# Side-chain swaps in a nanobody against a Bacillota Smr domain protein

Our target is an Smr domain protein from Bacillota: MNRKGGMTMIRYVTAQQVEIDIHEMKREQAKKYLERFLSSANGNVREVTVIHGFSGGTVLRDMVQKGLKHHRIKAKLRSFNPGITILELN

Our starting nanobody, numbered sequentially along the chain, is: EVQLVESGGRLVRTGGSLRLSCAASGDIPSIDNMGWFRQAPGKEREVVAEIWSESGTTWHADFVKGRFTISRDNAKNTVYLQMNSLKPEDTAVYYCAAMVEVSGGVFQSHWGQGTQVTVSS

Computed backbone of the complex, before any changes:
Amino acid sequence: MNRKGGMTMIRYVTAQQVEIDIHEMKREQAKKYLERFLSSANGNVREVTVIHGFSGGTVLRDMVQKGLKHHRIKAKLRSFNPGITILELN
Amino acid sequence: EVQLVESGGRLVRTGGSLRLSCAASGDIPSIDNMGWFRQAPGKEREVVAEIWSESGTTWHADFVKGRFTISRDNAKNTVYLQMNSLKPEDTAVYYCAAMVEVSGGVFQSHWGQGTQVTVSS
Repeated sequence: MNRKGGMTMIRYVTAQQVEIDIHEMKREQAKKYLERFLSSANGNVREVTVIHGFSGGTVLRDMVQKGLKHHRIKAKLRSFNPGITILELN
Repeated sequence: EVQLVESGGRLVRTGGSLRLSCAASGDIPSIDNMGWFRQAPGKEREVVAEIWSESGTTWHADFVKGRFTISRDNAKNTVYLQMNSLKPEDTAVYYCAAMVEVSGGVFQSHWGQGTQVTVSS
């Protein structure tokens, strides 16, 4: 995964599919960021790919998979790519 | 138990196309998702694409977006990887994998034997 810049990035792949890169954020900051995004996300957004990383530890992955709760989340998809989690939104 | 058998790998020219197949058998209901990985000589195994059994949602790695497509035929318990616009960099052994729930909340990966794809200049 090659990236320019080290800032958080939201990318709308389509109107329904968003990528959010949190891999350089601290756990608490990343959780609040995702919660705010989910609360304000357009109702058309159905899928969020959360890029949280893996090689620097599993803290962010565990937060996304186990700690993150929000009413818009329909399901959390387990990926073979350990650096991402896909959220299906209602 | 789940068994996976890949097929379809062969030699193709740059720019060519190829479809890989992965037939699953055994405890099919326990499969949460299936995917394709590849491993080139001297490189780590990397995920290429995934498909989730219940939703049909797909995911593709950036390095294959627009060129490769994962799909499935539930009637045959078979997952496919359609590979278009092949490049020499795509040369690798391609593995089918399944993420299987073995007990409540516990998952294991199952792998096929691999199928060789070689892309000539």

Every structure and outcome I describe is a computed prediction, not a measurement.

1. We begin with arginine in place of Asn33, in the binder's CDR1, and tyrosine in place of Phe107, in CDR3. Asn33 hydrogen-bonds to the backbone of target Arg78 and rests against target Phe80, while Phe107 lies against Arg78. Predicted target binding is enhanced, and this mutant becomes our template, the design we build on and compare against. Arg33 keeps the old contacts and adds packing against Arg78, and Tyr107 adds a hydrogen bond to it. Either the longer side chain or the new hydroxyl could account for the gain.

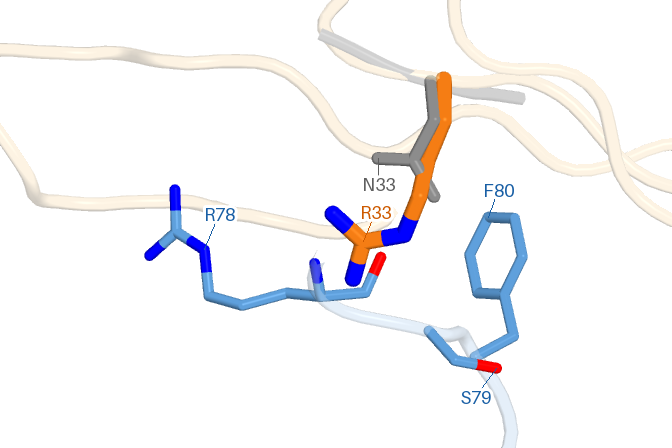
Arginine (orange) in place of binder Asn33 (gray), with target Arg78, Ser79 and Phe80 in blue. Here and below, any dashes link polar atoms that lie close in one sampled model; the discussion ignores those that don't recur across predictions.

2. Now take glycine in place of Met34, in CDR1, and leucine in place of Ala97, in CDR3. Met34 only grazes target Phe80, whereas Ala97 sits against it. Here's my read on the prediction: probably a large loss in affinity. No reliable bound structure emerges. Leucine may crowd the target's ring, or glycine may loosen the binder's fold by removing a side chain that usually points into the core.

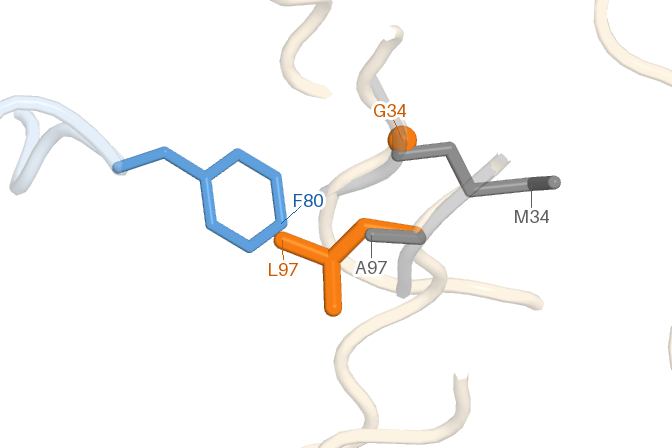
Leucine in place of Ala97 and glycine in place of Met34, overlaid on the template's pose beside target Phe80.

3. In CDR2, we have isoleucine in place of Ser55, which hydrogen-bonds to target Glu88. In this mutant, the modelled bond with the target is far weaker than in the template. The binder cannot be placed with confidence. Isoleucine has no hydroxyl to offer the carboxylate, and its greasy bulk may fit poorly where serine sits.

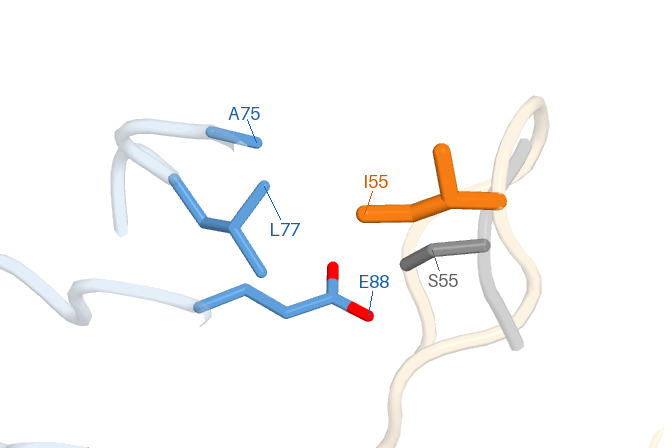
Isoleucine in place of Ser55, with target Ala75, Leu77 and Glu88.

4. Nearby in CDR2 comes arginine in place of Thr57, which leans on target Leu77 and hydrogen-bonds to target Glu88. Predicted binding trails that of the template by a wide margin, and no trustworthy complex forms. You might expect arginine to pair with the glutamate, but a long, charged side chain may be a poor match for the hydrophobic surface around Leu77.

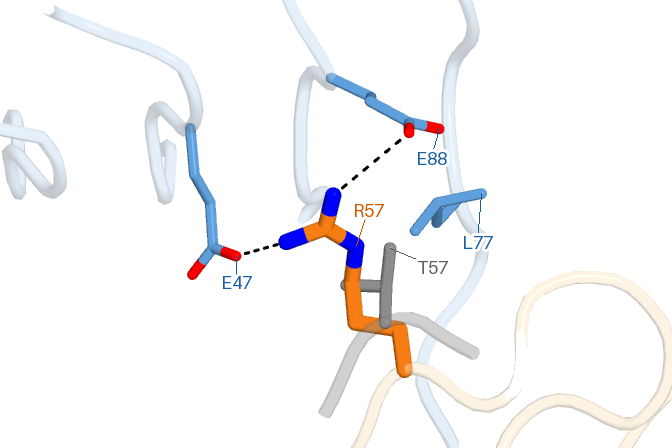
Arginine in place of Thr57, with target Glu47, Leu77 and Glu88.

5. Consider glutamate in place of Trp52, in CDR2, with valine in place of Tyr107. Trp52 covers target Leu77, Arg78, Ser79 and Ile86 and hydrogen-bonds to the Arg78 backbone. Tyr107 both touches and hydrogen-bonds to that arginine. The pair appears highly detrimental to predicted binding, and leaves the pose uncertain. I suspect the exchange of a broad ring for a charge beside hydrophobic residues, though the valine may contribute.

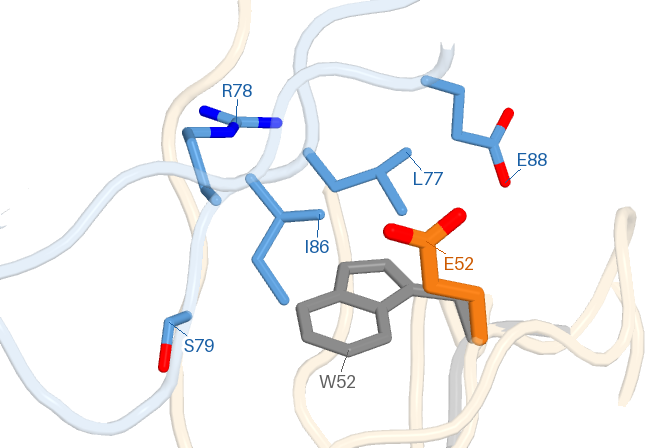
Glutamate in place of Trp52, overlaid on the template's pose with target Leu77, Arg78, Ser79, Ile86 and Glu88.

6. Here we have valine in place of Arg33 and phenylalanine in place of Trp52. Both old residues hydrogen-bond to the backbone of target Arg78, and between them they cover target Leu77 through Phe80, plus Ile86. Predicted binding is roughly preserved, and we keep the template. Both hydrogen bonds go, but Phe52 retains the tryptophan's packing partners, Val33 still meets Phe80, and binder Met99 settles against Arg78. Those hydrogen bonds seem dispensable when enough packing remains.

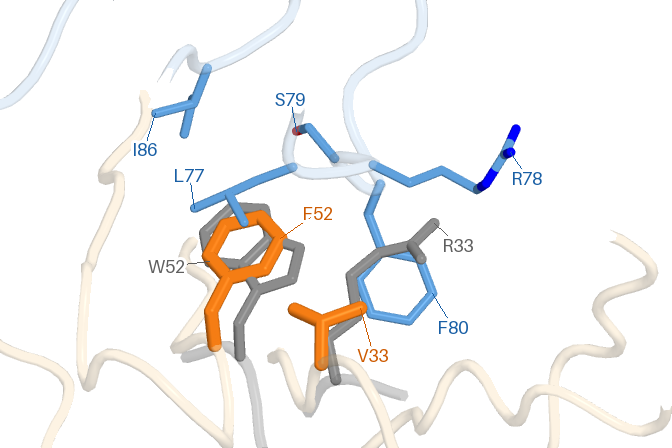
Phenylalanine in place of Trp52 and valine in place of Arg33, with target Leu77, Arg78, Ser79, Phe80 and Ile86.

7. Next is leucine in place of Trp52, with histidine in place of Trp59, also in CDR2. Trp52 spans target Leu77 through Ser79 and Ile86, and Trp59 lies over target Ile84 and Ile86. My read on the computed result: probably a steep drop in affinity. There is no dependable pose to inspect. Both replacements are smaller, and histidine is more polar, so they may cover these hydrophobic strand residues too sparsely.

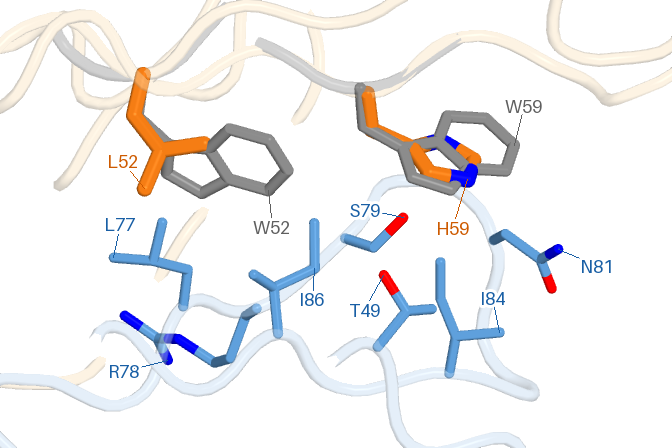
Leucine in place of Trp52 and histidine in place of Trp59, overlaid on the template's pose with target residues including Leu77, Ile84 and Ile86.

8. Back in CDR1, we have isoleucine in place of Met34, which just brushes target Phe80. The predicted bond with the target is stronger than in the template, so this mutant takes over that role. Ile34 still hardly reaches Phe80. Meanwhile, binder Ala97 loses its packing on that ring, and binder Asp62 loses a salt bridge to target Arg11. The contacts don't explain the gain, although a branched side chain might support the loop differently.

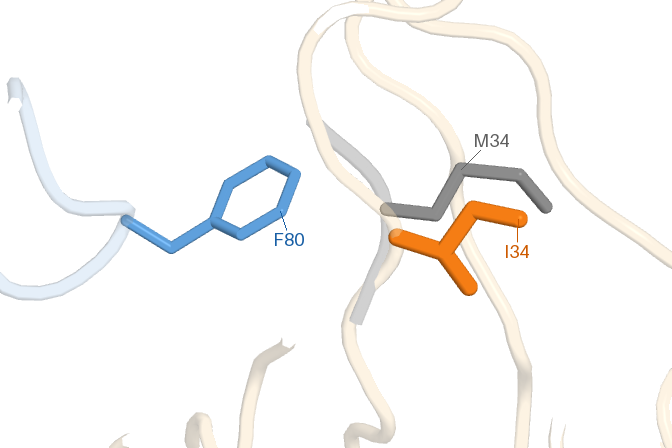
Isoleucine in place of Met34, with target Phe80.

9. Now comes isoleucine in place of Thr57, with phenylalanine in place of Tyr107. Thr57 touches target Leu77 and hydrogen-bonds to target Glu88, while Tyr107 by now only skims target Arg78. Predicted binding far surpasses that of the template, and both swaps carry forward. Ile57 nestles against target Glu47, Leu77, Ile86 and Glu88, and Phe107 makes no lasting contact. The hydrogen bonds to Glu88 from binder positions 55 and 57 both disappear. Broader nonpolar packing plausibly outweighs them, though the two swaps are not tested separately.

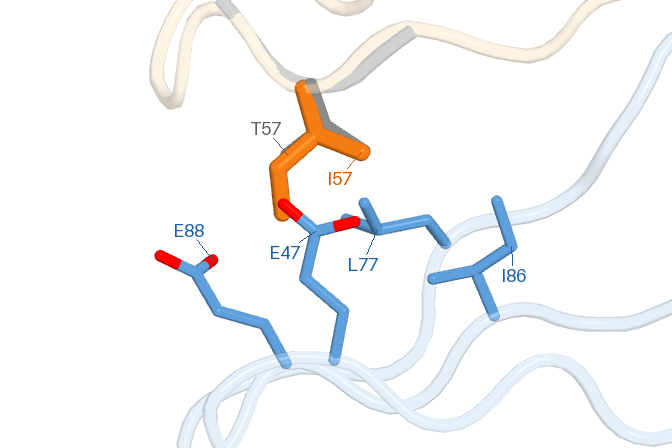
Isoleucine in place of Thr57, with target Glu47, Leu77, Ile86 and Glu88.

10. In CDR3, take isoleucine in place of Ser109, which has no consistent contact with the target. The swap appears inconsequential for predicted binding and is not kept. Ile109 does reach target Phe80, but the binder already surrounds that ring, so another neighbour may add little.

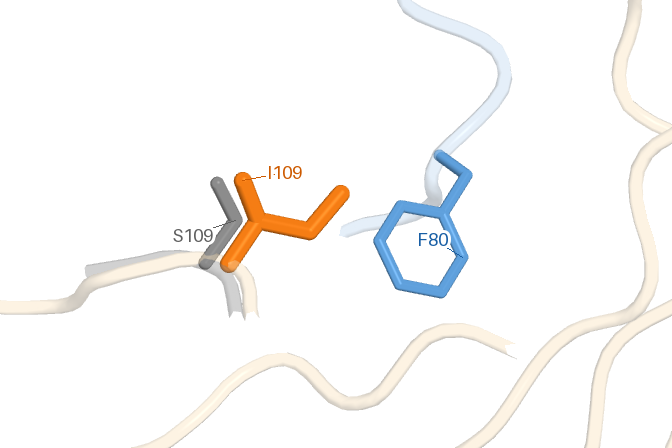
Isoleucine in place of Ser109, with target Phe80.

11. Next door, we have glutamate in place of Gln108, which also lacks a regular partner on the target. Modelled binding is essentially preserved, and the template stays. Glu108 finds no partner either, so its charge probably lies too far away to matter.

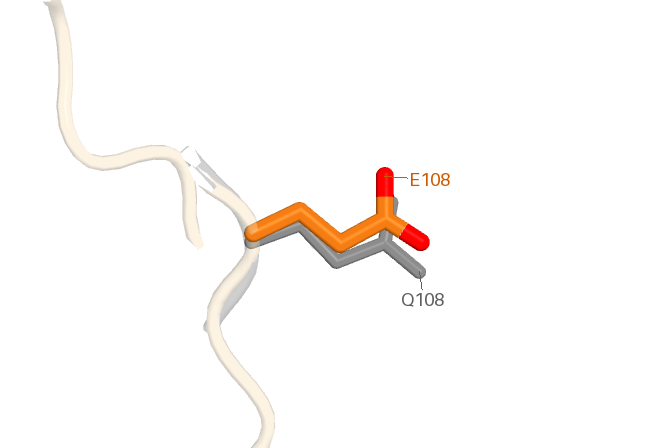
Glutamate in place of Gln108, with no target residue near enough to be drawn.

12. Consider aspartate in place of Glu50, in CDR2. Glu50 sits against target Ser79 and Phe80, hydrogen-bonding to the serine and to the phenylalanine's backbone. Here's my read: probably no real difference in predicted affinity, so Glu50 stays. Asp50 makes the same contacts, suggesting that the carboxylate can do its job on a shorter tether.

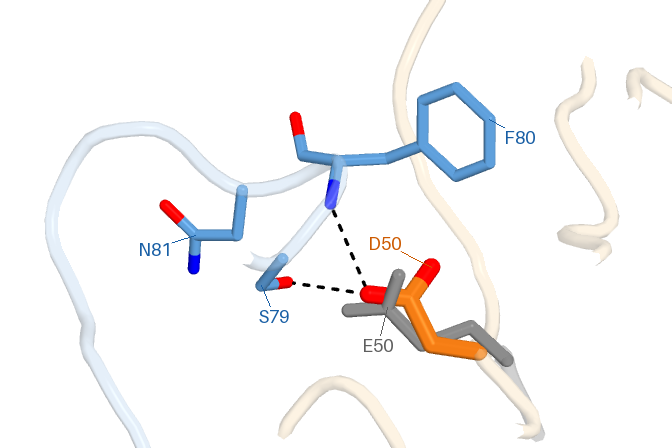
Aspartate in place of Glu50, with target Ser79, Phe80 and Asn81.

13. In CDR1, we have lysine in place of Gly35, which is in marginal contact with target Phe80. The bond with the target is expected to be much weaker than in the template. No convincing bound arrangement is found. Glycine may leave room for the target's ring, room that a long, charged side chain would take away.

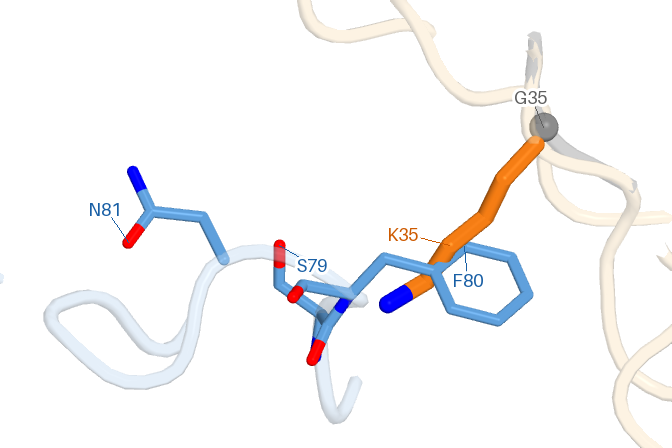
Lysine in place of Gly35, overlaid on the template's pose with target Ser79, Phe80 and Asn81.

14. This mutant has tryptophan in place of Glu50 and asparagine in place of Ile57. Glu50 hydrogen-bonds to target Ser79 and the Phe80 backbone, and Ile57 rests on target Glu47, Leu77, Ile86 and Glu88. Computed binding falls far behind that of the template, with no reliable pose. A bulky ring may disrupt the polar contacts at one site, while an amide may sacrifice nonpolar packing at the other.

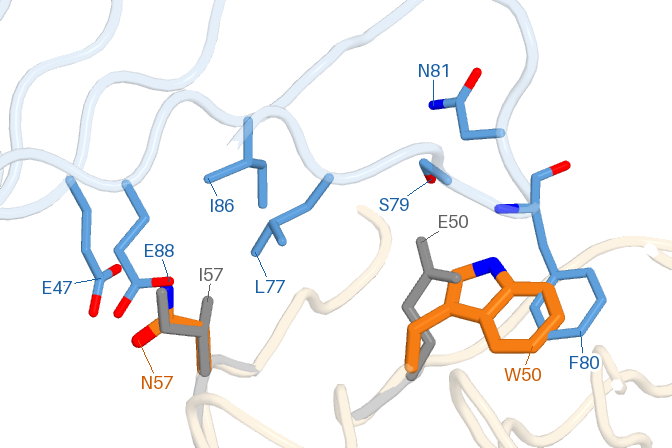
Tryptophan in place of Glu50 and asparagine in place of Ile57, overlaid on the template's pose with target residues including Leu77, Ser79, Phe80 and Ile86.

15. Now take leucine in place of Ile57, whose target partners are again Glu47, Leu77, Ile86 and Glu88. The swap appears strongly detrimental to predicted binding. Leu57 loses Ile86 while keeping the others. The two side chains are isomers, so I infer that shape matters here beyond hydrophobicity, with branching next to the backbone fitting this patch better.

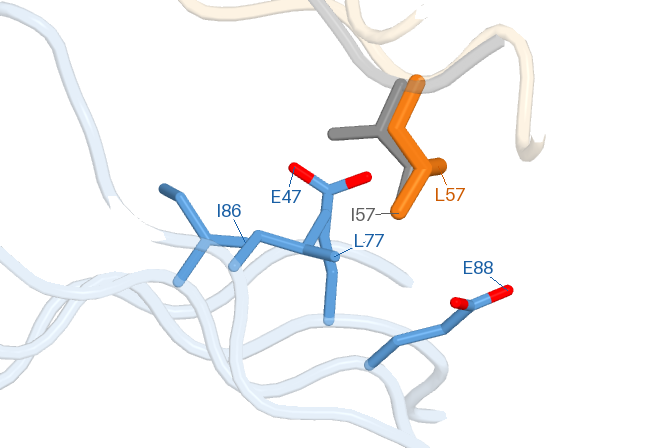
Leucine in place of Ile57, with target Glu47, Leu77, Ile86 and Glu88.

16. Here is valine in place of Trp52, with arginine in place of Ser55. Trp52 covers target Leu77 through Ser79 and Ile86 and holds the Arg78 backbone, while Ser55 now only grazes target Leu77 and Glu88. Predicted target binding is greatly diminished, and the binder's placement is unresolved. Valine is probably too small to stand in for the ring, and arginine may be too large for its site.

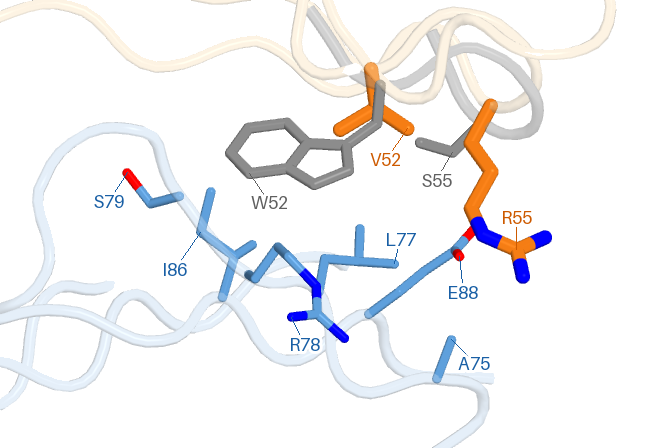
Valine in place of Trp52 and arginine in place of Ser55, with target residues including Leu77, Arg78, Ile86 and Glu88.

17. Consider serine in place of Arg33 and tyrosine in place of Trp52. Both old residues hydrogen-bond to the backbone of target Arg78. Arg33 also lies against target Arg78 and Phe80, and Trp52 against Leu77 through Ser79 and Ile86. My read on this prediction: probably a loss in affinity. Tyr52 keeps the hydrogen bond but lets go of Ser79, and Ser33 merely brushes Phe80, although binder Ala97 regains contact with that ring. Thinner packing around Arg78 and Ser79 is a plausible cause.

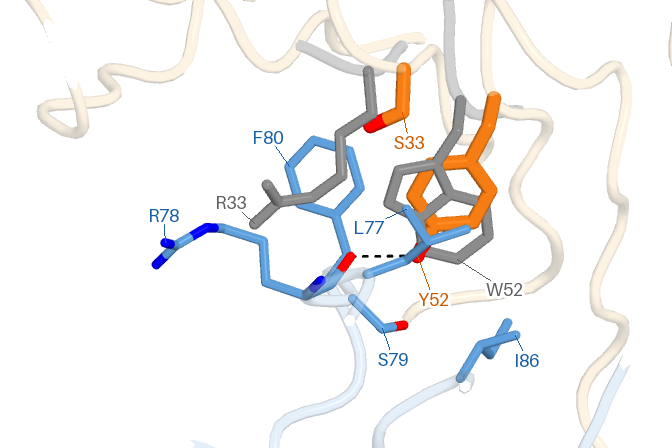
Tyrosine in place of Trp52 and serine in place of Arg33, with target Leu77, Arg78, Ser79, Phe80 and Ile86.

18. In CDR3, we have glycine in place of Ala98 and isoleucine in place of Met99. Ala98 scarcely meets target Phe80, while Met99 presses against it. The modelled bond with the target is far weaker than in the template, and no credible complex emerges. Glycine may slacken the base of the loop, or isoleucine may fail to follow the ring as flexible methionine can.

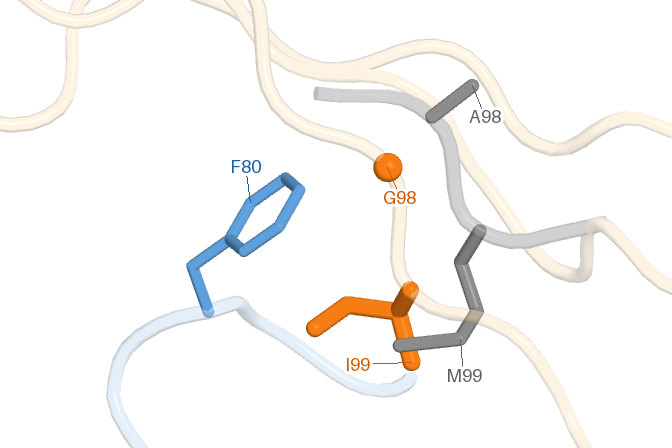
Isoleucine in place of Met99 and glycine in place of Ala98, with target Phe80.

19. Take alanine in place of Ser55 and arginine in place of Ala98. Ser55 lightly touches target Leu77 and Glu88, as Ala98 does target Phe80. Predicted binding trails far behind that of the template. The new residues make the same faint contacts as the old, so the contacts leave this loss unexplained.

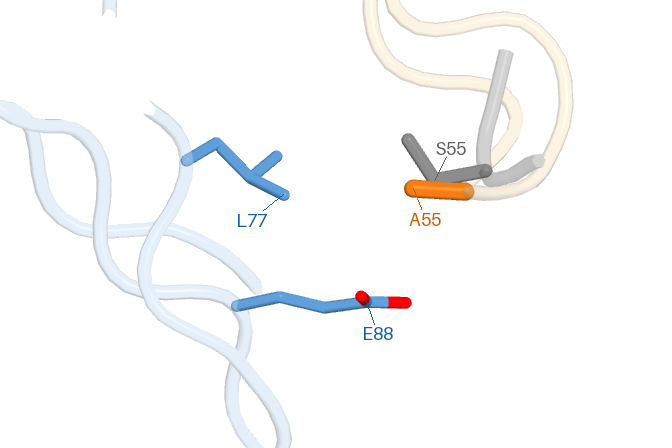
Alanine in place of Ser55, with target Leu77 and Glu88.

The best design overall is mutant 9: EVQLVESGGRLVRTGGSLRLSCAASGDIPSIDRIGWFRQAPGKEREVVAEIWSESGITWHADFVKGRFTISRDNAKNTVYLQMNSLKPEDTAVYYCAAMVEVSGGVFQSHWGQGTQVTVSS

It carries arginine in place of Asn33, isoleucine in place of Met34 and isoleucine in place of Thr57, with Phe107 restored. It is predicted to bind far better than the starting nanobody, and its interface is modelled with moderate confidence.

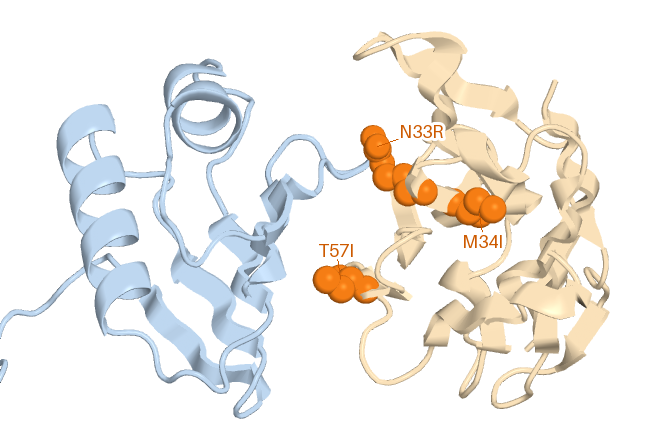
The whole final complex, with the target in pale blue, the binder in pale orange and the side chains that differ from the start as orange spheres.

So what does this target want? The predictions favor a snug, largely hydrophobic seat for its Phe80, built from binder Arg33, Phe37, Val47 and Met99. Beside that seat, they favor a carboxylate at binder position 50, either glutamate or aspartate, to hydrogen-bond to target Ser79 and the Phe80 backbone. They also prefer isoleucine to methionine at binder position 34, despite its slight contact.

Over the target's strands, around Leu77, Ile84 and Ile86, they favor broad, well-shaped packing from binder Trp52, Ile57 and Trp59. Position 52 seems to need an aromatic ring: phenylalanine holds up, and the tyrosine mutant loses less than the nonaromatic ones, though every swap there comes with another. Position 57 favors isoleucine even over leucine.

The predictions argue against lysine at binder position 35, bulk at 55 and arginine at 57. Paired swaps also suggest caution at positions 97 to 99, at the base of CDR3. A new charge at 108 or an extra contact at 109 makes little difference. Overall, the predictions favor a close fit over these two target patches, even at the price of a hydrogen bond.